# Substitutions in a minibinder against an AsnC-type protein

A phenylalanine on one of the target's helices offers a broad, oily surface next to the open edge of a β-strand. The target is a bacterial HTH asnC-type domain-containing protein, and the binder is a 75-residue miniprotein.

Target sequence: MAPSKKPKVELDRFDLAILAILQKDNTTPQRQIGEAVNLSAPAVQRRIKRMEETGVIRANVALIDPVSVNQALTILVEVEVESEQIALLDAAKAAFTAAPEVQQCYYVTGDVDFMLVVIVPTMADYEAFTRRMFFGNANIKRFRTFVTMDPVKVGLSVPI

Starting binder sequence: MKIIKGEIFVSSSLLDELKEFFELLKKSLEEEVGKKVRIDVSILDADNDEKLLVIFSLEDDPSVKFAEFKVHIKN

Modelled complex:
């Protein structure tokens, strides 16, 4: 009865079928989705809108091939910090989140603290990134750089 | 005195770009400290020249180090 803050969203079989279609081709017309999942186009639209509003669908964006836009290097970076004080970790998370070169950032368990996916045009651009993000931050102890040779499978799809 | 430590795993096809990376870093360090910086490159394993140690230090006093990188080269 009383409104509650952002409860966990329950998804039914139709919601999941819609998501599977959208994840393969987000331009699929809603009528075509409805035919595939046995729902009317308005019912599909309402479910998609709800999934967007509740955050099940996080964003509607294009996926771009980095090489086609002169972003020739994808670099995996392991980062170790000096201190794991909460305020310093939050500052690092904020800095990596704001950096346009950082496609992905994970705070991880193990021997390192963060793992980054960095996209830049050249090693000179990577140097500038490391200068700004690592050498300019006293809490960075070390970083390991893995320059990719072949992006064998790159994507953000979720198995459904 | 804090030394930033790095490790770089890179294809042999990018060695020229890696050299540029180190030269740009040298210039950046020189600008920050106001003194000349030297780069020393050595082989970490005498039987494996694909593994290098790169050290940045003051030219006038090599005991004052700023950064060190282990570099691994892969075909």
């Amino acid at each position: 009865m009383a409104p509650s803050k952002k409860p966990k969203v329950e998804l039914d079989r139709f919601d999941l079928a819609i998501l599977a279609i959208l994840q393969k081709d987000n331009t699929t017309p809603q009528r075509q989705i409805g035919e595939a999942v046995n729902l009317s186009a308005p019912a599909v639209q309402r479910r998609i809108k709800r999934m967007e509003e509740t955050g099940v669908i996080r964003a509607n964006v294009a996926l771009i091939d980095p090489v086609s836009v002169n972003q020739a290097l994808t670099i995996l970076v392991e980062v170790e910090v000096e201190s794991e004080q909460i305020a310093l970790l939050d500052a690092a998370k904020a800095a990596f989140t704001a950096a346009p070169e950082v496609q992905q950032c994970y705070y991880v368990t193990g021997d390192v603290d963060f793992m980054l996916v960095v996209i830049v045009p050249t090693m000179a651009d990577y140097e500038a990134f490391t200068r700004r993000m690592f050498f300019g931050n006293a809490n960075i102890k070390r970083f390991r750089t893995f320059v990719t040779m072949d992006p064998v499978k790159v994507g953000l799809s979720v198995p459904i | 005195m804090k030394i930033i430590k790095g490790e770089i795993f890179v294809s042999s096809s990018l060695l020229d770009e890696l050299k540029e990376f180190f030269e740009l870093l040298k210039k950046s360090l020189e600008e920050e400290v106001g003194k000349k910086v030297r780069i020393d490159v050595s082989i970490l394993d005498a039987d494996n020249d694909e593994k290098l140690l790169v050290i940045f230090s003051l030219e006038d006093d090599p005991s004052v180090k700023f950064a060190e990188f282990k570099v691994h080269i892969k075909n």

That phenylalanine is the target's Phe135. The binder's first strand pairs with the target strand running from Phe143 to Val147, while its first helix lies along the target helix that carries Met123, Glu127 and Phe135.

Every structure and outcome here is a computed prediction, untested by experiment. Each design makes a substitution in the binder and is compared with the baseline, the best design up to that point.

## p.Glu7Lys

What happens when Glu7, in the binder's first strand, becomes lysine? The predicted loss is large. Glu7 forms backbone hydrogen bonds with the target's Phe143 and Thr145, and a salt bridge with Arg144. With lysine, the binder cannot be placed reliably on the target. Replacing an attractive charge pair with two positive charges is a likely cause, and Glu7 stays.

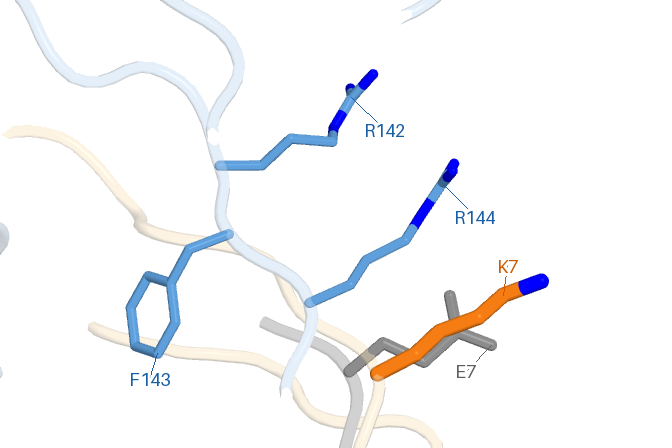
The p.Glu7Lys site with target Arg142, Phe143 and Arg144; close-ups show the old side chain in gray, the new one in orange and target residues in blue. Dashes in these pictures mark polar contacts in a single prediction; only those that persist from model to model count as bonds in the text.

## p.Lys74Arg

How does arginine compare with Lys74 in the binder's fourth strand? The modelled interaction is essentially unchanged. Both long, positive side chains rest against the target's Met149, so arginine seems to offer nothing new. The baseline keeps lysine.

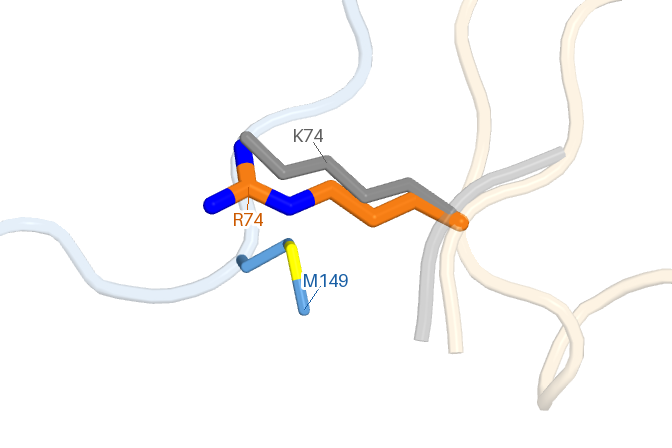
The p.Lys74Arg substitution beside target Met149.

## p.Lys5Tyr

What does tyrosine do in place of Lys5 in the first strand? It brings a predicted gain. Lysine makes a backbone hydrogen bond with the target's Phe143. Tyrosine retains it, adds backbone pairing with Lys141 and lies against Arg142. Tyrosine suits β-strands, and its ring can cover an arginine side chain without the repulsion a lysine might feel, so both effects may contribute. Tyr5 joins the baseline.

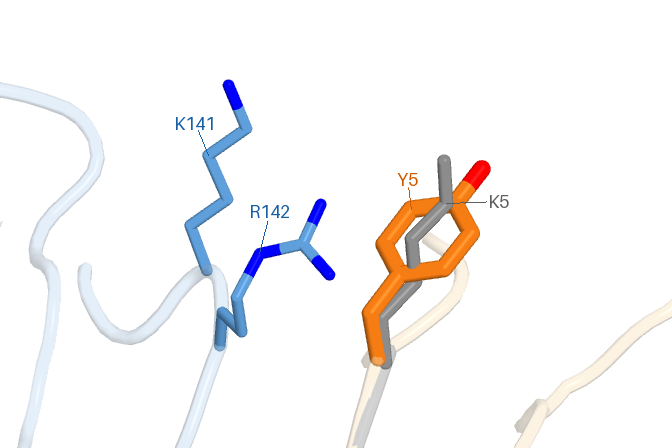
The p.Lys5Tyr substitution with target Lys141 and Arg142.

## p.Val10Glu

How does the binder respond to glutamate at Val10, farther along the same strand? The modelled interaction gets much weaker. Valine makes a nonpolar contact with the target's Val147, whereas the glutamate design has no dependable bound arrangement. A carboxylate is probably costly to shield from water here, and glutamate is also less suited to a strand. Val10 remains.

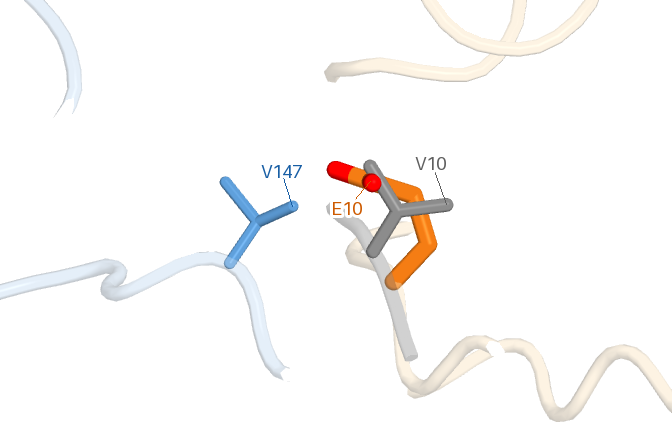
The p.Val10Glu substitution next to target Val147.

## p.Lys2Arg

What follows from arginine at Lys2, in the binder's opening loop? There is no clear predicted change. In this baseline, lysine touches the target's Glu82 and Ala138 and hydrogen-bonds to the backbone of Ala138 and Ile140. Arginine does the same and adds a salt bridge with Glu82, while the binder's Phe69 loses contact with target Phe135. The bridge may be worth little, or that loss may offset it. Lysine is retained.

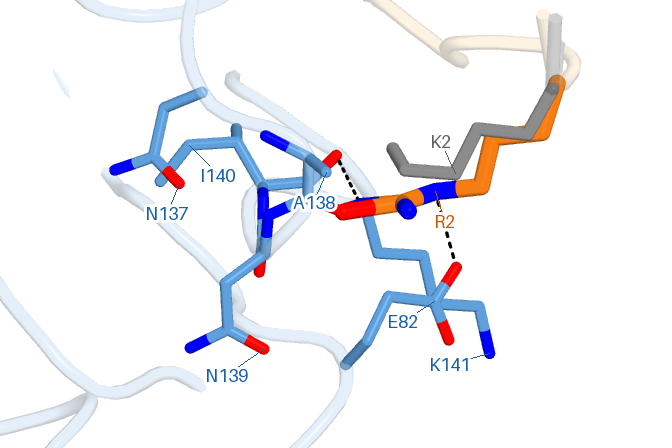
The p.Lys2Arg substitution with target Glu82 and the stretch from Asn137 to Lys141.

## p.Glu17Gln

What if Glu17, in the binder's first helix, becomes its neutral amide? The modelled interaction gets stronger. Both residues lie against the target's Met123 and hydrogen-bond to its backbone, and the binder's Leu14 now reaches target Leu73. Glutamine may benefit from making the same bond without bringing a charge to a largely nonpolar patch. Gln17 is carried forward.

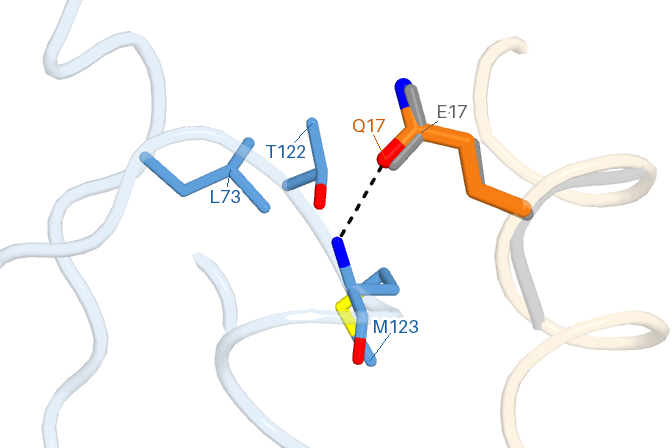
The p.Glu17Gln substitution among target Leu73, Thr122 and Met123.

## p.Ile8Val

What is the effect of shortening Ile8, in the first strand, to valine? A predicted loss follows. Either residue touches the target's Thr145, and the valine design even adds a hydrogen bond from binder Ser28 to target Glu127. The contacts do not explain the result, though the missing methyl group could leave looser packing. Ile8 stays.

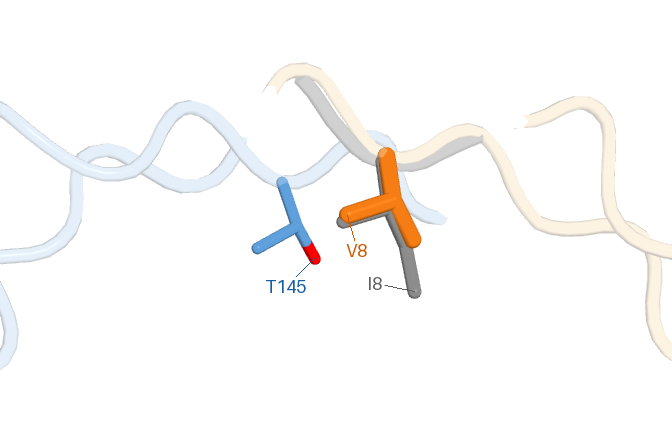
The p.Ile8Val substitution beside target Thr145.

## p.Phe21Gly

How does the first helix fare with glycine in place of Phe21? The design suffers a large predicted loss. The ring sits against the target's Met123, Tyr126 and Glu127, while glycine only grazes Ala124, Glu127 and Arg131. The binder's Leu24 also loses Glu127, although Leu25 picks up Arg131. Removing the ring probably leaves a gap, and glycine tends to destabilize helices. Phe21 is kept.

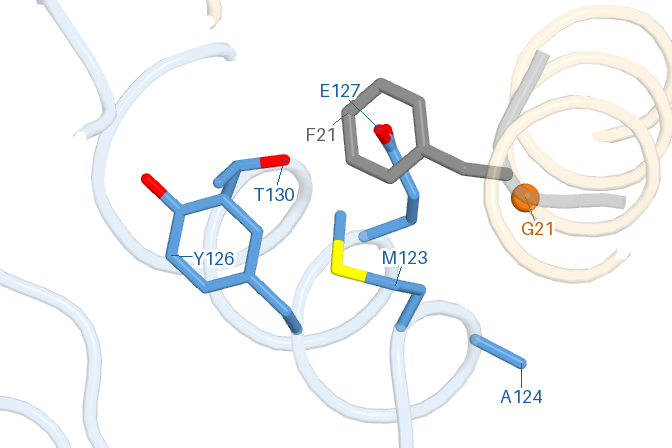
The p.Phe21Gly substitution with target Met123, Ala124, Tyr126, Glu127 and Thr130.

## p.Glu32Met

What comes of methionine at Glu32, at the far end of the first helix? The predicted gain is large. Glutamate has no lasting contact with the target, but methionine settles against Phe135. The binder's Leu29 now meets that ring too, and Ser28 hydrogen-bonds to target Glu127. A flexible, nonpolar side chain suits an aromatic surface and plausibly extends the hydrophobic cluster around it. Met32 enters the baseline alongside Tyr5 and Gln17.

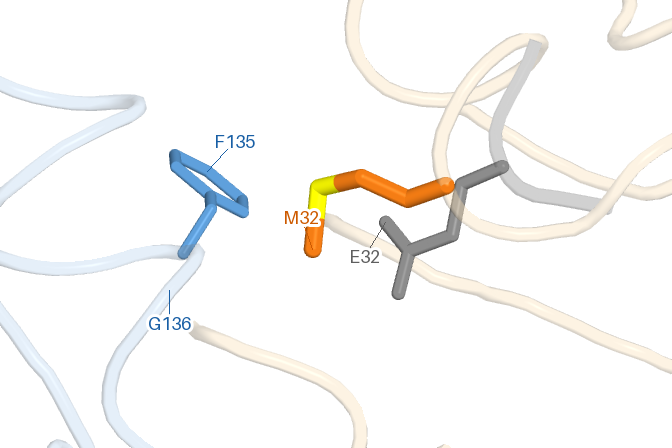
The p.Glu32Met substitution near target Phe135 and Gly136.

## p.Phe9Val

What happens if Phe9, in the first strand, becomes valine? The modelled interaction weakens. Valine preserves the backbone hydrogen bonds with the target's Thr145 and Val147 and still touches Phe146, but it lacks the ring's contact with Arg144. This suggests that side-chain coverage adds something beyond strand pairing. The baseline retains Phe9.

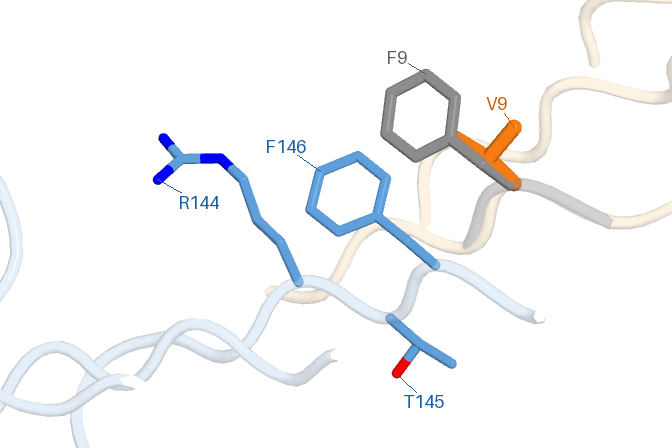
The p.Phe9Val substitution with target Arg144, Thr145 and Phe146.

## p.Gln17His

How does histidine compare with the binder's Gln17? It gives a large predicted loss. Histidine still touches the target's Met123, but the hydrogen bond to that residue's backbone disappears. Although the ring is polar, it probably cannot place a bonding atom where the flexible glutamine does. Gln17 stays.

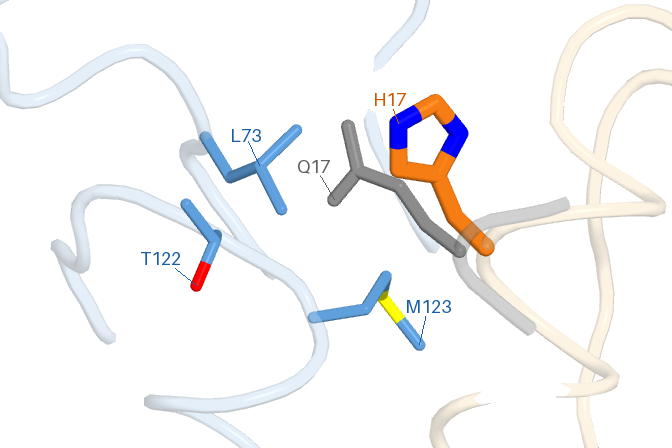
The p.Gln17His substitution with target Leu73, Thr122 and Met123.

## p.Ser28Asp

What does aspartate do at Ser28 in the first helix? The prediction is about level with the baseline. Serine hydrogen-bonds to the target's Glu127 and touches Arg131. Aspartate keeps the Arg131 contact but trades the bond for a negative charge close to Glu127. Meanwhile, binder Leu25 gains a contact and a backbone hydrogen bond with Glu127, which may compensate. Serine remains.

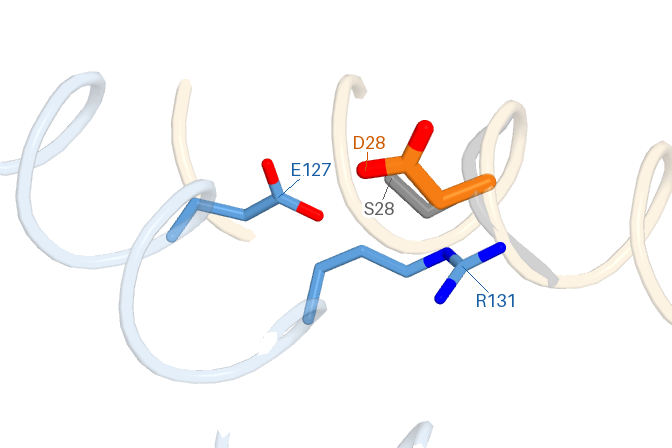
The p.Ser28Asp substitution with target Glu127 and Arg131.

## p.Leu18Ile

What changes when Leu18, in the same helix, becomes its isomer? The modelled interaction holds steady. Leucine just brushes the target's Met123, and isoleucine meets it more fully. That extra nonpolar contact appears too small to matter, so the baseline keeps Leu18.

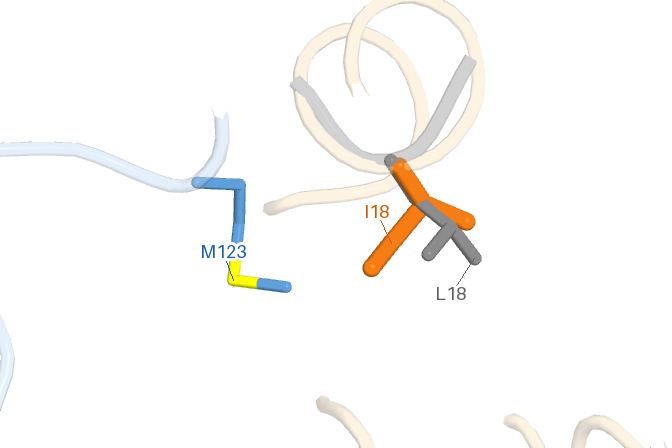
The p.Leu18Ile substitution next to target Met123.

## p.Leu24His

How does histidine perform in place of the helix residue Leu24? The result is a predicted loss. Both side chains contact the target's Ala124 and Glu127, so the contacts alone offer no explanation. A flat, polar ring may fit less well than leucine against alanine's methyl group and glutamate's carbon chain. Leu24 is retained.

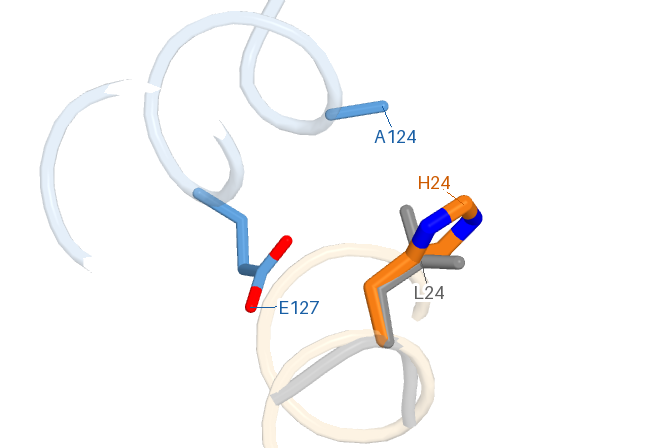
The p.Leu24His substitution against target Ala124 and Glu127.

## p.Gln17Tyr

What about tyrosine at the binder's Gln17? The modelled interaction becomes far weaker. Tyrosine touches the target's Met123 without hydrogen-bonding to its backbone, and a new contact between binder Leu14 and target Val147 does not make up the difference. Glutamate and glutamine both form that bond, while histidine and tyrosine both miss it, which points to the bond, a slender shape or both as important. Gln17 remains.

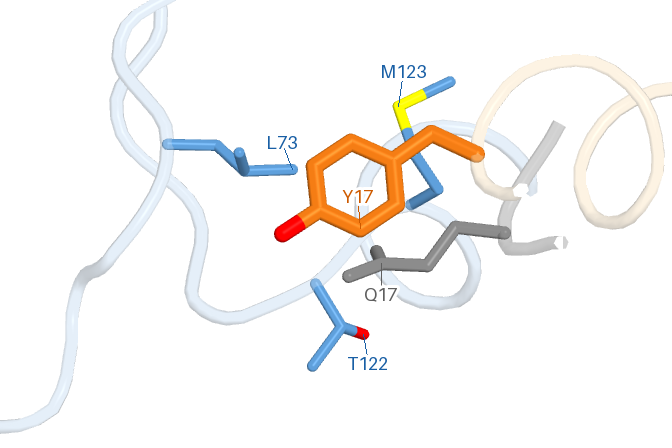
The p.Gln17Tyr substitution with target Leu73, Thr122 and Met123.

## p.Glu20Asp

What follows from shortening Glu20, in the first helix, to aspartate? Neither a gain nor a loss is predicted. Glutamate only skims the target's Ala124, and aspartate has no consistent target contact. The position seems peripheral, and the baseline is unchanged.

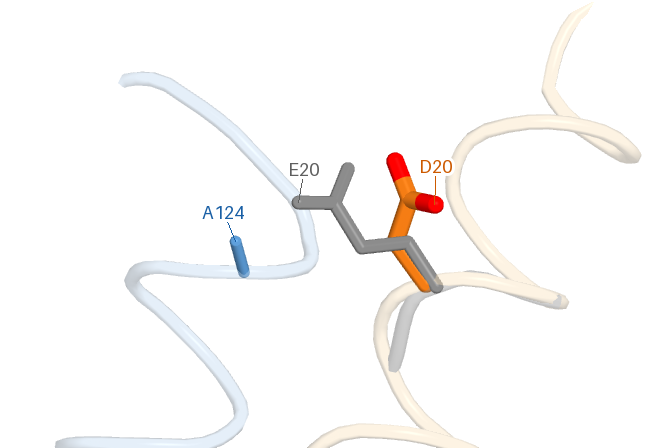
The p.Glu20Asp substitution near target Ala124.

## p.Lys2Pro

How does the opening loop respond to proline at Lys2? The modelled interaction stays much the same. In the current baseline, lysine lies against the target's Glu82 and forms a salt bridge with it. Proline gives this up and makes only glancing contact with Ala138, suggesting that the bridge contributes little. Lys2 stays.

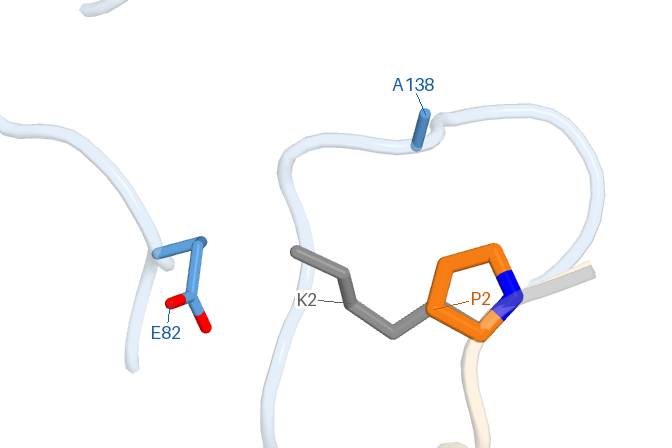
The p.Lys2Pro substitution with target Glu82 and Ala138.

## p.Phe21Leu

What does leucine do in place of the binder's Phe21? It causes a large predicted loss. Leucine maintains contact with the target's Met123 and Glu127 but does not reach Tyr126. Since leucine is both hydrophobic and well suited to helices, the glycine result is unlikely to reflect helix stability alone. The size and flat shape of the ring appear to matter, and Phe21 is kept.

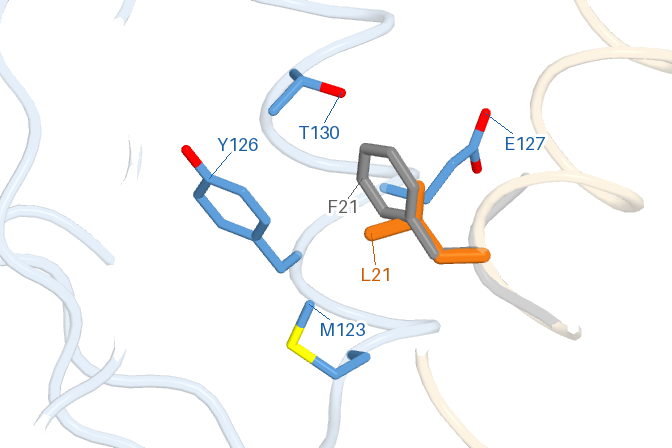
The p.Phe21Leu substitution with target Met123, Tyr126, Glu127 and Thr130.

## p.Lys2Gln

How does glutamine compare with the binder's Lys2? The prediction hardly moves. Glutamine still touches the target's Glu82, with a hydrogen bond replacing the salt bridge. Together with arginine and proline, it suggests a tolerant position near the chain's end. The baseline keeps lysine.

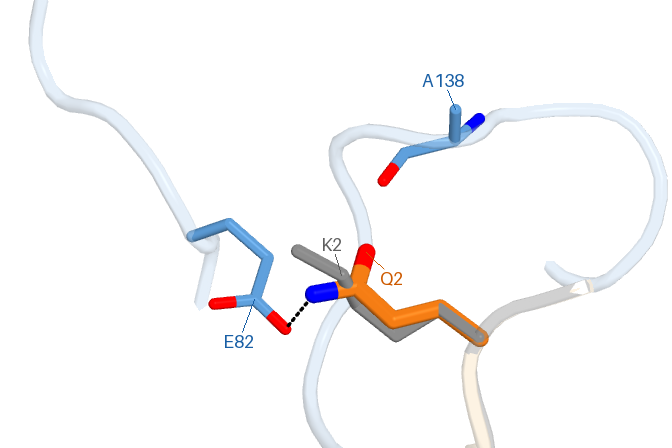
The p.Lys2Gln substitution with target Glu82 and Ala138.

## The best design and what the target asks for

The best design is p.Lys5Tyr/p.Glu17Gln/p.Glu32Met. It shows a large predicted gain over the starting binder, and its interface is modelled with confidence.

Final binder sequence: MKIIYGEIFVSSSLLDQLKEFFELLKKSLEEMVGKKVRIDVSILDADNDEKLLVIFSLEDDPSVKFAEFKVHIKN

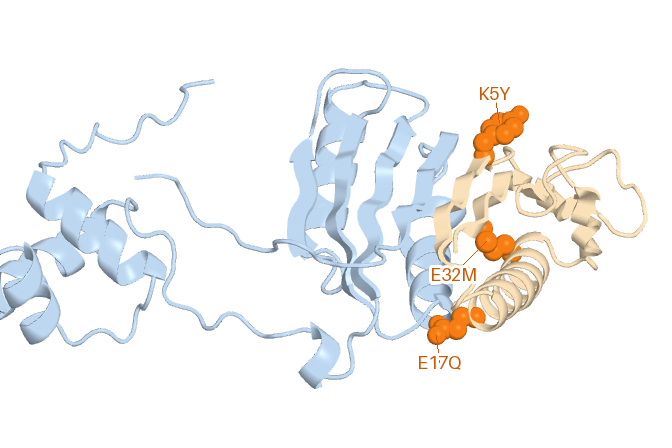
The whole final complex, with the target in pale blue, the binder in pale orange and side chains that differ from the start as orange spheres.

The predictions favor a binder strand paired with the target from Lys141 to Val147, with side chains matched to their neighbors. That means tyrosine at binder position 5 against Arg142, glutamate at 7 for Arg144, and phenylalanine at 9 across Arg144 and Phe146. Isoleucine at 8 and valine at 10 supply nonpolar contacts with Thr145 and Val147.

On the binder's helix, they favor a neutral, slender glutamine at 17 bonding to the target's Met123 backbone, an aromatic ring at 21 reaching Tyr126, and leucine at 24 against Ala124 and Glu127. The largest predicted gain comes from methionine at 32, which joins the binder's Ile4, Leu25, Leu29, Ala67 and Phe69 around target Phe135.

Binder positions 2, 18, 20, 28 and 74 tolerate the substitutions tried, with no clear benefit. The predictions argue against a positive charge at 7, a negative charge at 10, rings at 17, histidine at 24 and smaller side chains at 8, 9 or 21.